The target is a DUF465 domain-containing protein from Alphaproteobacteria.

Target sequence: MGFELSPEEIEAFTAELARLREEHRDLDSAIDALERMGAINQIQVQRLKKRKLYLKDRITQIEDALTPDIIA

Starting antibody Fv, numbered sequentially along each chain: VH: QVQLVQSGAEVKKPGASVKVSCKAFGYTFTDDLMHWVRQAPGQGLEWVGWIDPDNGETNYAQKFQGRVTMTRDTSISTAYMELSRLRSDDTAVYYCARESESEFTLDIWGQGTMVTVSS VL: DIQMTQSPSSVSASVGDRVTIACRASESIVFLLNWYQQRPGKAPQLLIYATSNLHSGVPSRFSGSGSGTDFTLTINSLQPEDFATYYCQQDLMWPFTFGGGTKLEIK

All structures here are computer models, and the effects on binding are predicted from them rather than measured.

## Trial 1: Light-chain N53→F

The mutation N53→F in CDR-L2 leaves predicted binding about the same. Asparagine only grazes target R19 and E23, whereas phenylalanine rests against R19. The added contact brings no evident benefit, so the starting design remains the current lead.

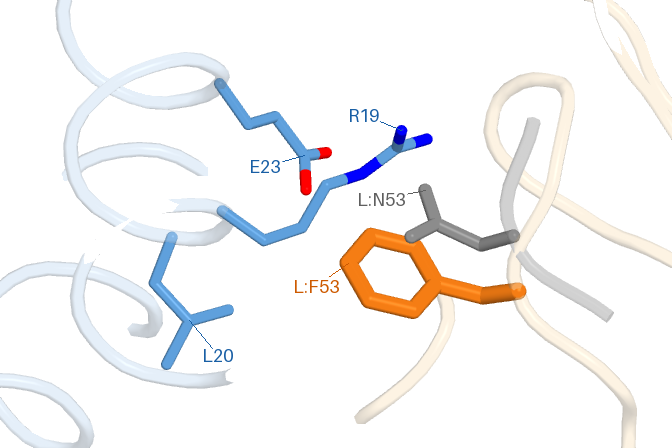
Light-chain N53→F near target R19, L20 and E23, with the old side chain in gray, the new one in orange and target residues in blue. Throughout, dashed lines are the polar contacts of just the one model drawn; the text counts only contacts that most of the models share.

## Trial 2: Light-chain L92→T

In CDR-L3, L92→T is predicted to weaken binding. Leucine lies against target A30 and L34 and makes a backbone hydrogen bond with target Q44. Threonine is shorter and more polar, and probably covers this nonpolar patch less well. The variant cannot be placed reliably on the target, however, so its contacts are unknown. Leucine stays.

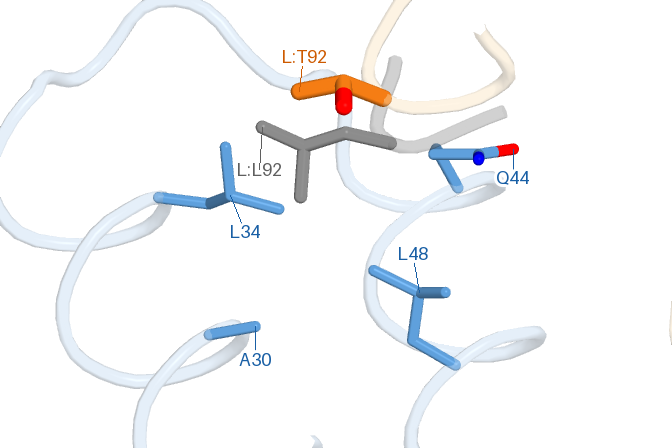
Light-chain L92→T with target A30, L34, Q44 and L48.

## Trial 3: Light-chain L92→S

At the same position, L92→S underperforms in silico. Again the modelled binding arrangement is too uncertain to interpret. Serine and threonine both retain the backbone atoms needed for hydrogen bonding, which suggests that what they lack is leucine's hydrophobic reach toward target A30 and L34. The current lead is unchanged.

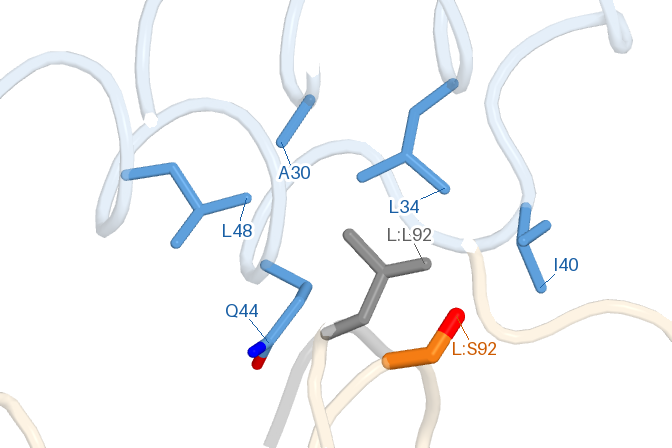
Light-chain L92→S with target A30, L34, I40, Q44 and L48.

## Trial 4: Heavy-chain S102→E

S102→E in CDR-H3 makes no appreciable difference to predicted binding. Serine sits against target Y54, which glutamate only brushes. Heavy-chain F104 also loses contact with that tyrosine, while light-chain E27 reaches target M37. These shifts may offset one another, and serine is kept.

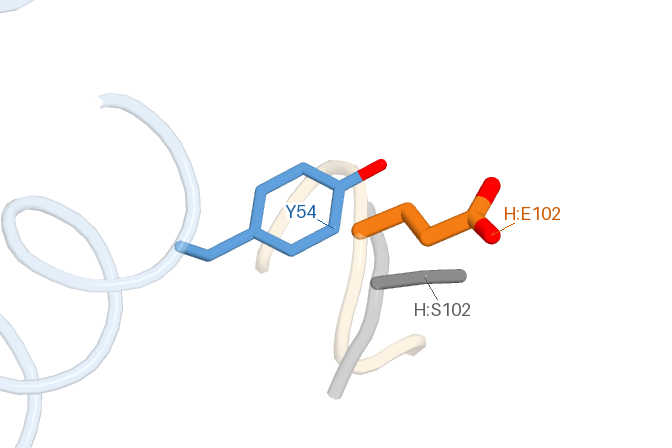
Heavy-chain S102→E beside target Y54.

## Trial 5: Heavy-chain S102→Y

The S102→Y variant is predicted to bind about as well as the current lead. Tyrosine meets target Y54 just as serine does. An aromatic ring offers more surface for packing, but here it finds no additional partner, and the mutation is not adopted.

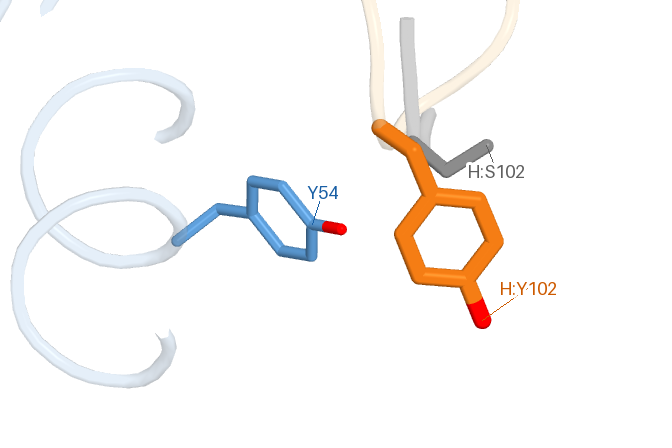
Heavy-chain S102→Y beside target Y54.

## Trial 6: Light-chain W94→L

W94→L in CDR-L3 is predicted to strengthen binding. Tryptophan spreads across target I43, Q44 and R47, while the smaller leucine fits against N41 and Q44. Two other binder residues now join in: heavy-chain W50 meets target R47, and light-chain F96 meets target Q44. A plausible reading is that the bulky indole holds these neighbours away from the helix. This variant becomes the current lead.

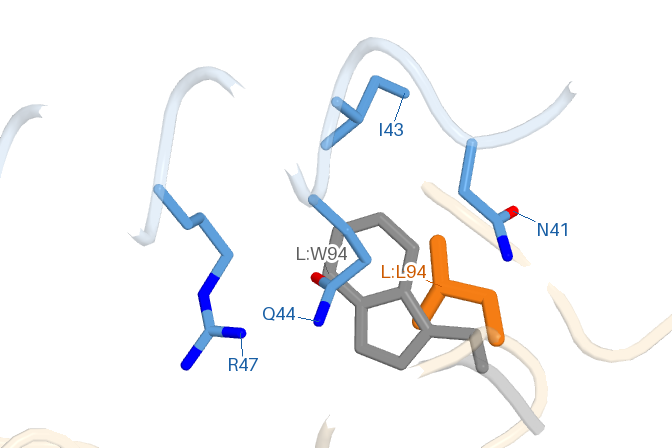
Light-chain W94→L with target N41, I43, Q44 and R47.

## Trial 7: Light-chain Y49→H

The framework mutation Y49→H performs on a par with the current lead in silico. Both tyrosine and histidine make only glancing contact with target R51, so the choice of ring probably matters little at this distance. Tyrosine is retained.

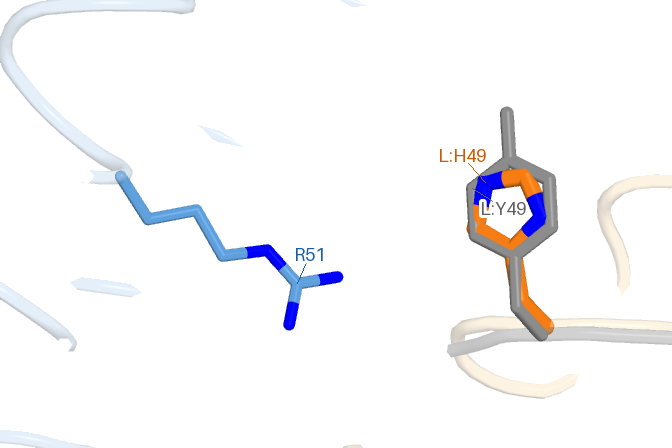
Light-chain Y49→H near target R51.

## Trial 8: Heavy-chain S102→R

With S102→R in CDR-H3, predicted binding is essentially unchanged. Arginine takes over serine's contact with target Y54. Although a positively charged side chain can interact favorably with an aromatic ring, no net advantage appears here, and serine stays.

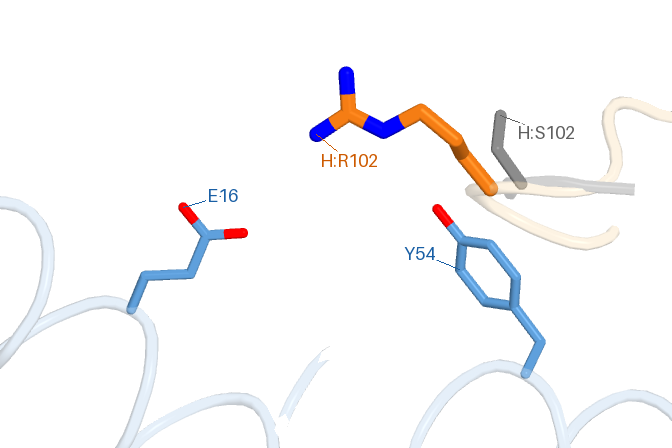
Heavy-chain S102→R with target E16 and Y54.

## Trial 9: Light-chain L94→F

The CDR-L3 variant L94→F is predicted to bind worse. Phenylalanine keeps the contact with target Q44 and trades target N41 for R47. Meanwhile, heavy-chain W50 loses target R47 and light-chain F96 loses target Q44, the very contacts that arrive with leucine. This supports the idea that an aromatic ring here crowds its neighbours. Leucine is kept.

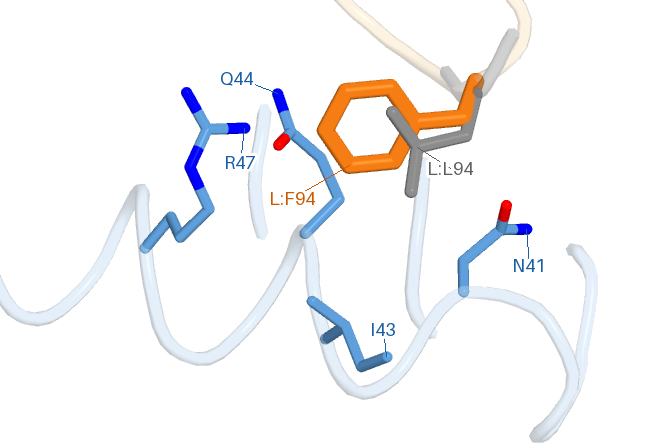
Light-chain L94→F with target N41, I43, Q44 and R47.

## Trial 10: Heavy-chain S102→Y

Tried again, now alongside light-chain L94, S102→Y is neutral in silico. Tyrosine preserves the contact with target Y54, and light-chain N53 settles against target R19 without evident benefit. Small, aromatic, acidic and basic residues all fare alike at heavy-chain position 102, which suggests a permissive site. The current lead stands.

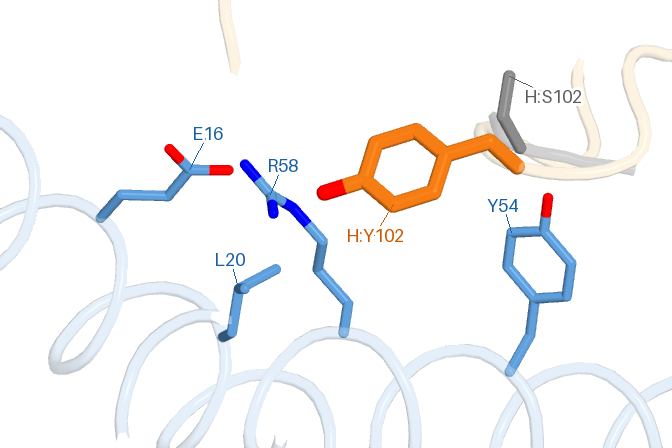
Heavy-chain S102→Y with target E16, L20, Y54 and R58.

## Trial 11: Light-chain F96→R

F96→R in CDR-L3 is predicted to boost binding. Phenylalanine simply leans on target Q44, whereas arginine forms a hydrogen bond with it. A hydrogen-bond donor plausibly suits this polar glutamine better than a nonpolar ring does.

The surrounding interface shifts too. Heavy-chain W50 and E99 gain packing against target Q44 and R47, respectively, and heavy-chain N59 hydrogen-bonds to target N41. Contacts disappear between heavy-chain S102 and target Y54, light-chain V30 and target A30, and light-chain L32 and target L48. The benefit may therefore reflect the whole rearrangement. The new current lead carries both light-chain L94 and R96.

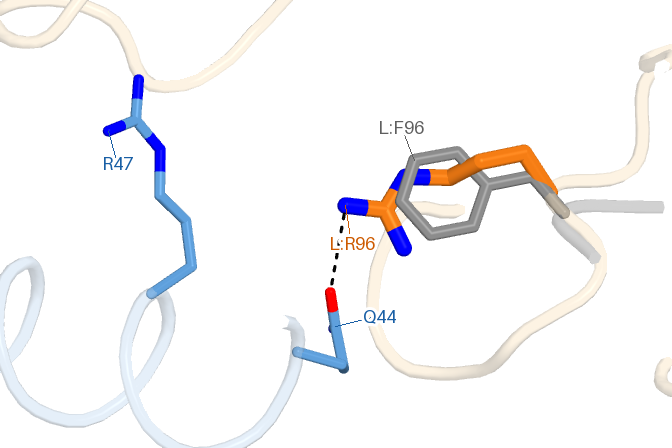
Light-chain F96→R with target Q44 and R47.

## Trial 12: Light-chain L94→W

The CDR-L3 reversion L94→W underperforms by a wide margin in silico. Tryptophan touches target I43 and Q44 in place of N41 and Q44. The heavy chain loses the packing of W50 on target Q44 and of E99 on target R47, along with its N59 hydrogen bond to target N41. Once more, a large ring seems to obstruct its neighbours, even with light-chain R96 present. Leucine remains.

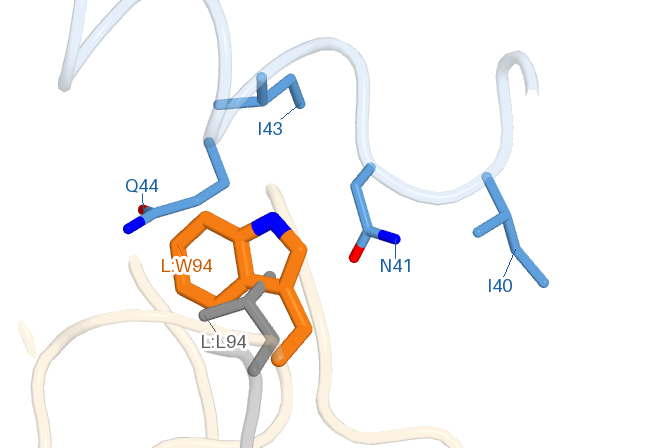
Light-chain L94→W with target I40, N41, I43 and Q44.

## Trial 13: Light-chain S52→R

In CDR-L2, S52→R is predicted to diminish binding sharply. Serine scarcely reaches target R19, while arginine forms a salt bridge with target E22, and light-chain M93 gains contact with target M37. However, heavy-chain F104 loses target Y54, light-chain V30 loses target D26, and heavy-chain N59 no longer bonds to target N41. The new charge pair may draw the binder into a poorer overall fit. The mutation is dropped.

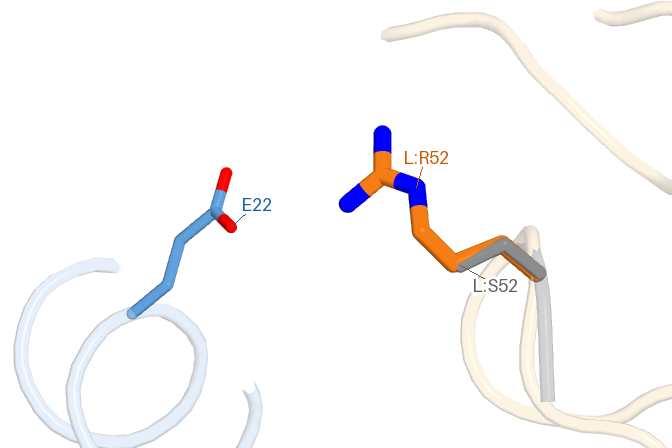
Light-chain S52→R near target E22, with the old binder superimposed on the new pose.

## Trial 14: Light-chain M93→L

Predicted binding holds steady with M93→L in CDR-L3. Either hydrophobic side chain lies against target L34. The hydrogen bond between heavy-chain N59 and target N41 disappears without apparent cost, so its loss is unlikely to account for the two preceding outcomes by itself. Methionine stays.

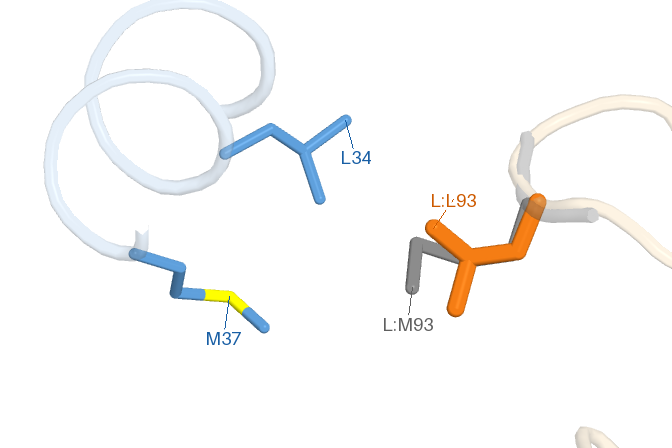
Light-chain M93→L with target L34 and M37.

## Trial 15: Heavy-chain F104→T

The CDR-H3 variant F104→T is predicted to bind far worse. In the current lead, phenylalanine nestles among target R47, K50, R51 and Y54, where long basic side chains and a tyrosine ring offer a broad packing surface. Threonine is probably too small to span it, although the variant yields no dependable pose in which to check this. Phenylalanine is retained.

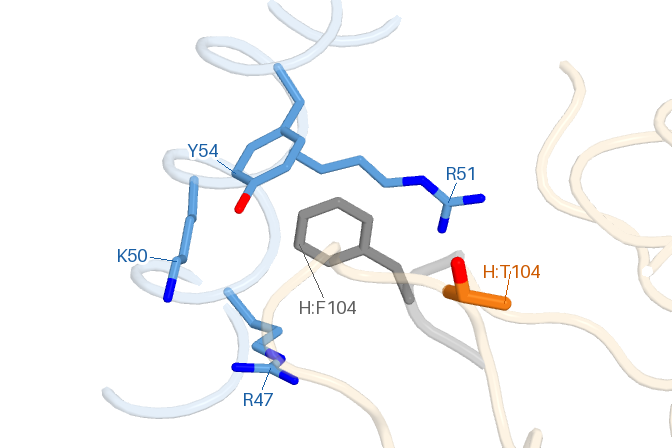
Heavy-chain F104→T with target R47, K50, R51 and Y54, the variant superimposed on the earlier design's pose.

## Trial 16: Heavy-chain W50→Q

W50→Q in CDR-H2 is predicted to weaken binding greatly. Tryptophan covers target I43 and Q44, whereas glutamine only skims I43. The light chain also shifts: its V30 moves from target D26 to A30, its L32 moves from target R51 to L48, and its M93 gains target M37. These contacts apparently cannot replace the broad face of the indole, so tryptophan stays.

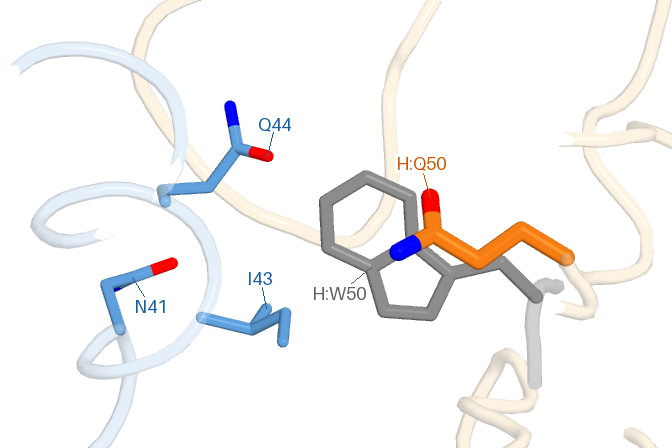
Heavy-chain W50→Q with target N41, I43 and Q44.

## Trial 17: Heavy-chain S100→Y

The CDR-H3 mutation S100→Y strongly underperforms in silico. Serine lightly touches target R47, and tyrosine finds no consistent partner. Heavy-chain W50 and E99 lose their packing on target Q44 and R47, and heavy-chain N59 loses its bond to target N41. In exchange, heavy-chain S102 and F104 meet target Y54 and L48, and light-chain V30 meets target A30. The harm seems indirect, perhaps because the larger side chain displaces the loop. Serine is kept.

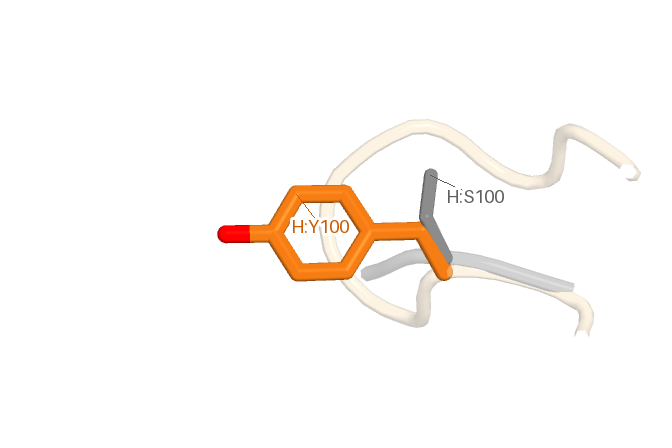
Heavy-chain S100→Y, with the old binder superimposed on the new pose and no target residue near enough to be drawn.

## Trial 18: Light-chain V30→I

In CDR-L1, V30→I outperforms the current lead in silico. Valine contacts target D26, and isoleucine, one carbon larger, reaches target L27 as well. This added hydrophobic packing is the likely source of the gain, which comes despite the loss of the hydrogen bond between heavy-chain N59 and target N41. The mutation is adopted.

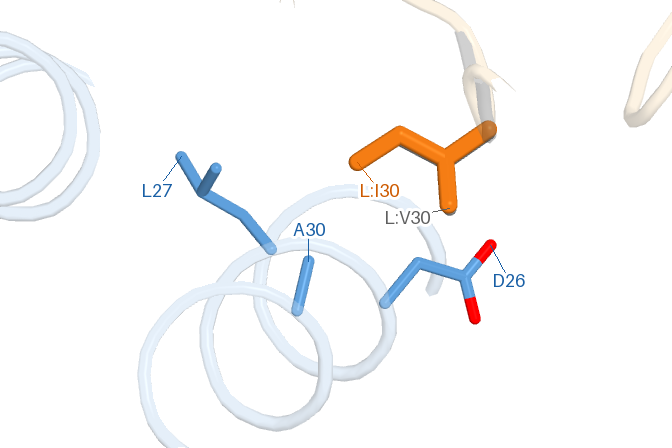
Light-chain V30→I with target D26, L27 and A30.

## The final design

The best design combines light-chain W94→L, F96→R and V30→I with an unchanged heavy chain. It is predicted to bind far better than the starting design, and confidence in its modelled interface is moderate.

Final sequence: VH: QVQLVQSGAEVKKPGASVKVSCKAFGYTFTDDLMHWVRQAPGQGLEWVGWIDPDNGETNYAQKFQGRVTMTRDTSISTAYMELSRLRSDDTAVYYCARESESEFTLDIWGQGTMVTVSS VL: DIQMTQSPSSVSASVGDRVTIACRASESIIFLLNWYQQRPGKAPQLLIYATSNLHSGVPSRFSGSGSGTDFTLTINSLQPEDFATYYCQQDLMLPRTFGGGTKLEIK

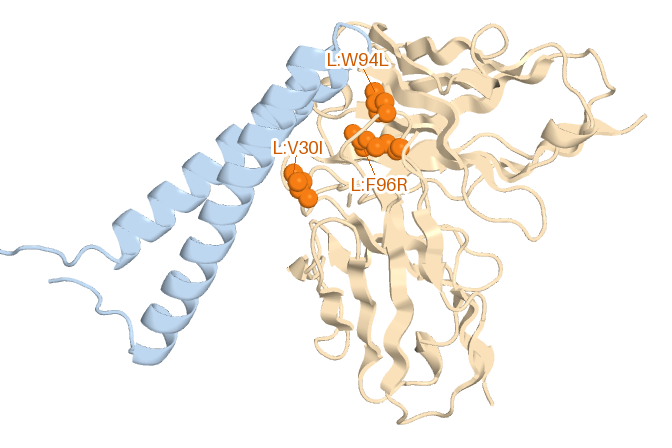
The final complex, with the target in pale blue, the binder in pale orange and side chains that differ from the start as orange spheres.

## What the predictions favor

The predictions favor a close fit along the target helix running from I43 to Y54. Target Q44 is the focus of CDR-L3, with backbone hydrogen bonds from light-chain D91 and L92, a hydrogen bond from arginine at light-chain position 96, and packing from leucine at light-chain position 94. Large aromatics are preferred at heavy-chain W50, against target I43, and heavy-chain F104, against target K50, R51 and Y54. Acidic residues complement the helix's positive charges, though no trial tests them: heavy-chain E99 and E101 pair with target R47 and K50, and light-chain D91 pairs with target R51.

Toward the target's L27 and L34 surface, the models favor hydrophobic light-chain residues: isoleucine at position 30, leucine at 92, and methionine or leucine at 93. Heavy-chain position 102 and light-chain positions 49 and 53 tolerate the mutations tried but offer no predicted gain.

The changes to avoid are aromatics at light-chain position 94, smaller polar residues at light-chain position 92 or heavy-chain positions 50 and 104, tyrosine at heavy-chain position 100, and arginine at light-chain position 52, even though it adds a salt bridge.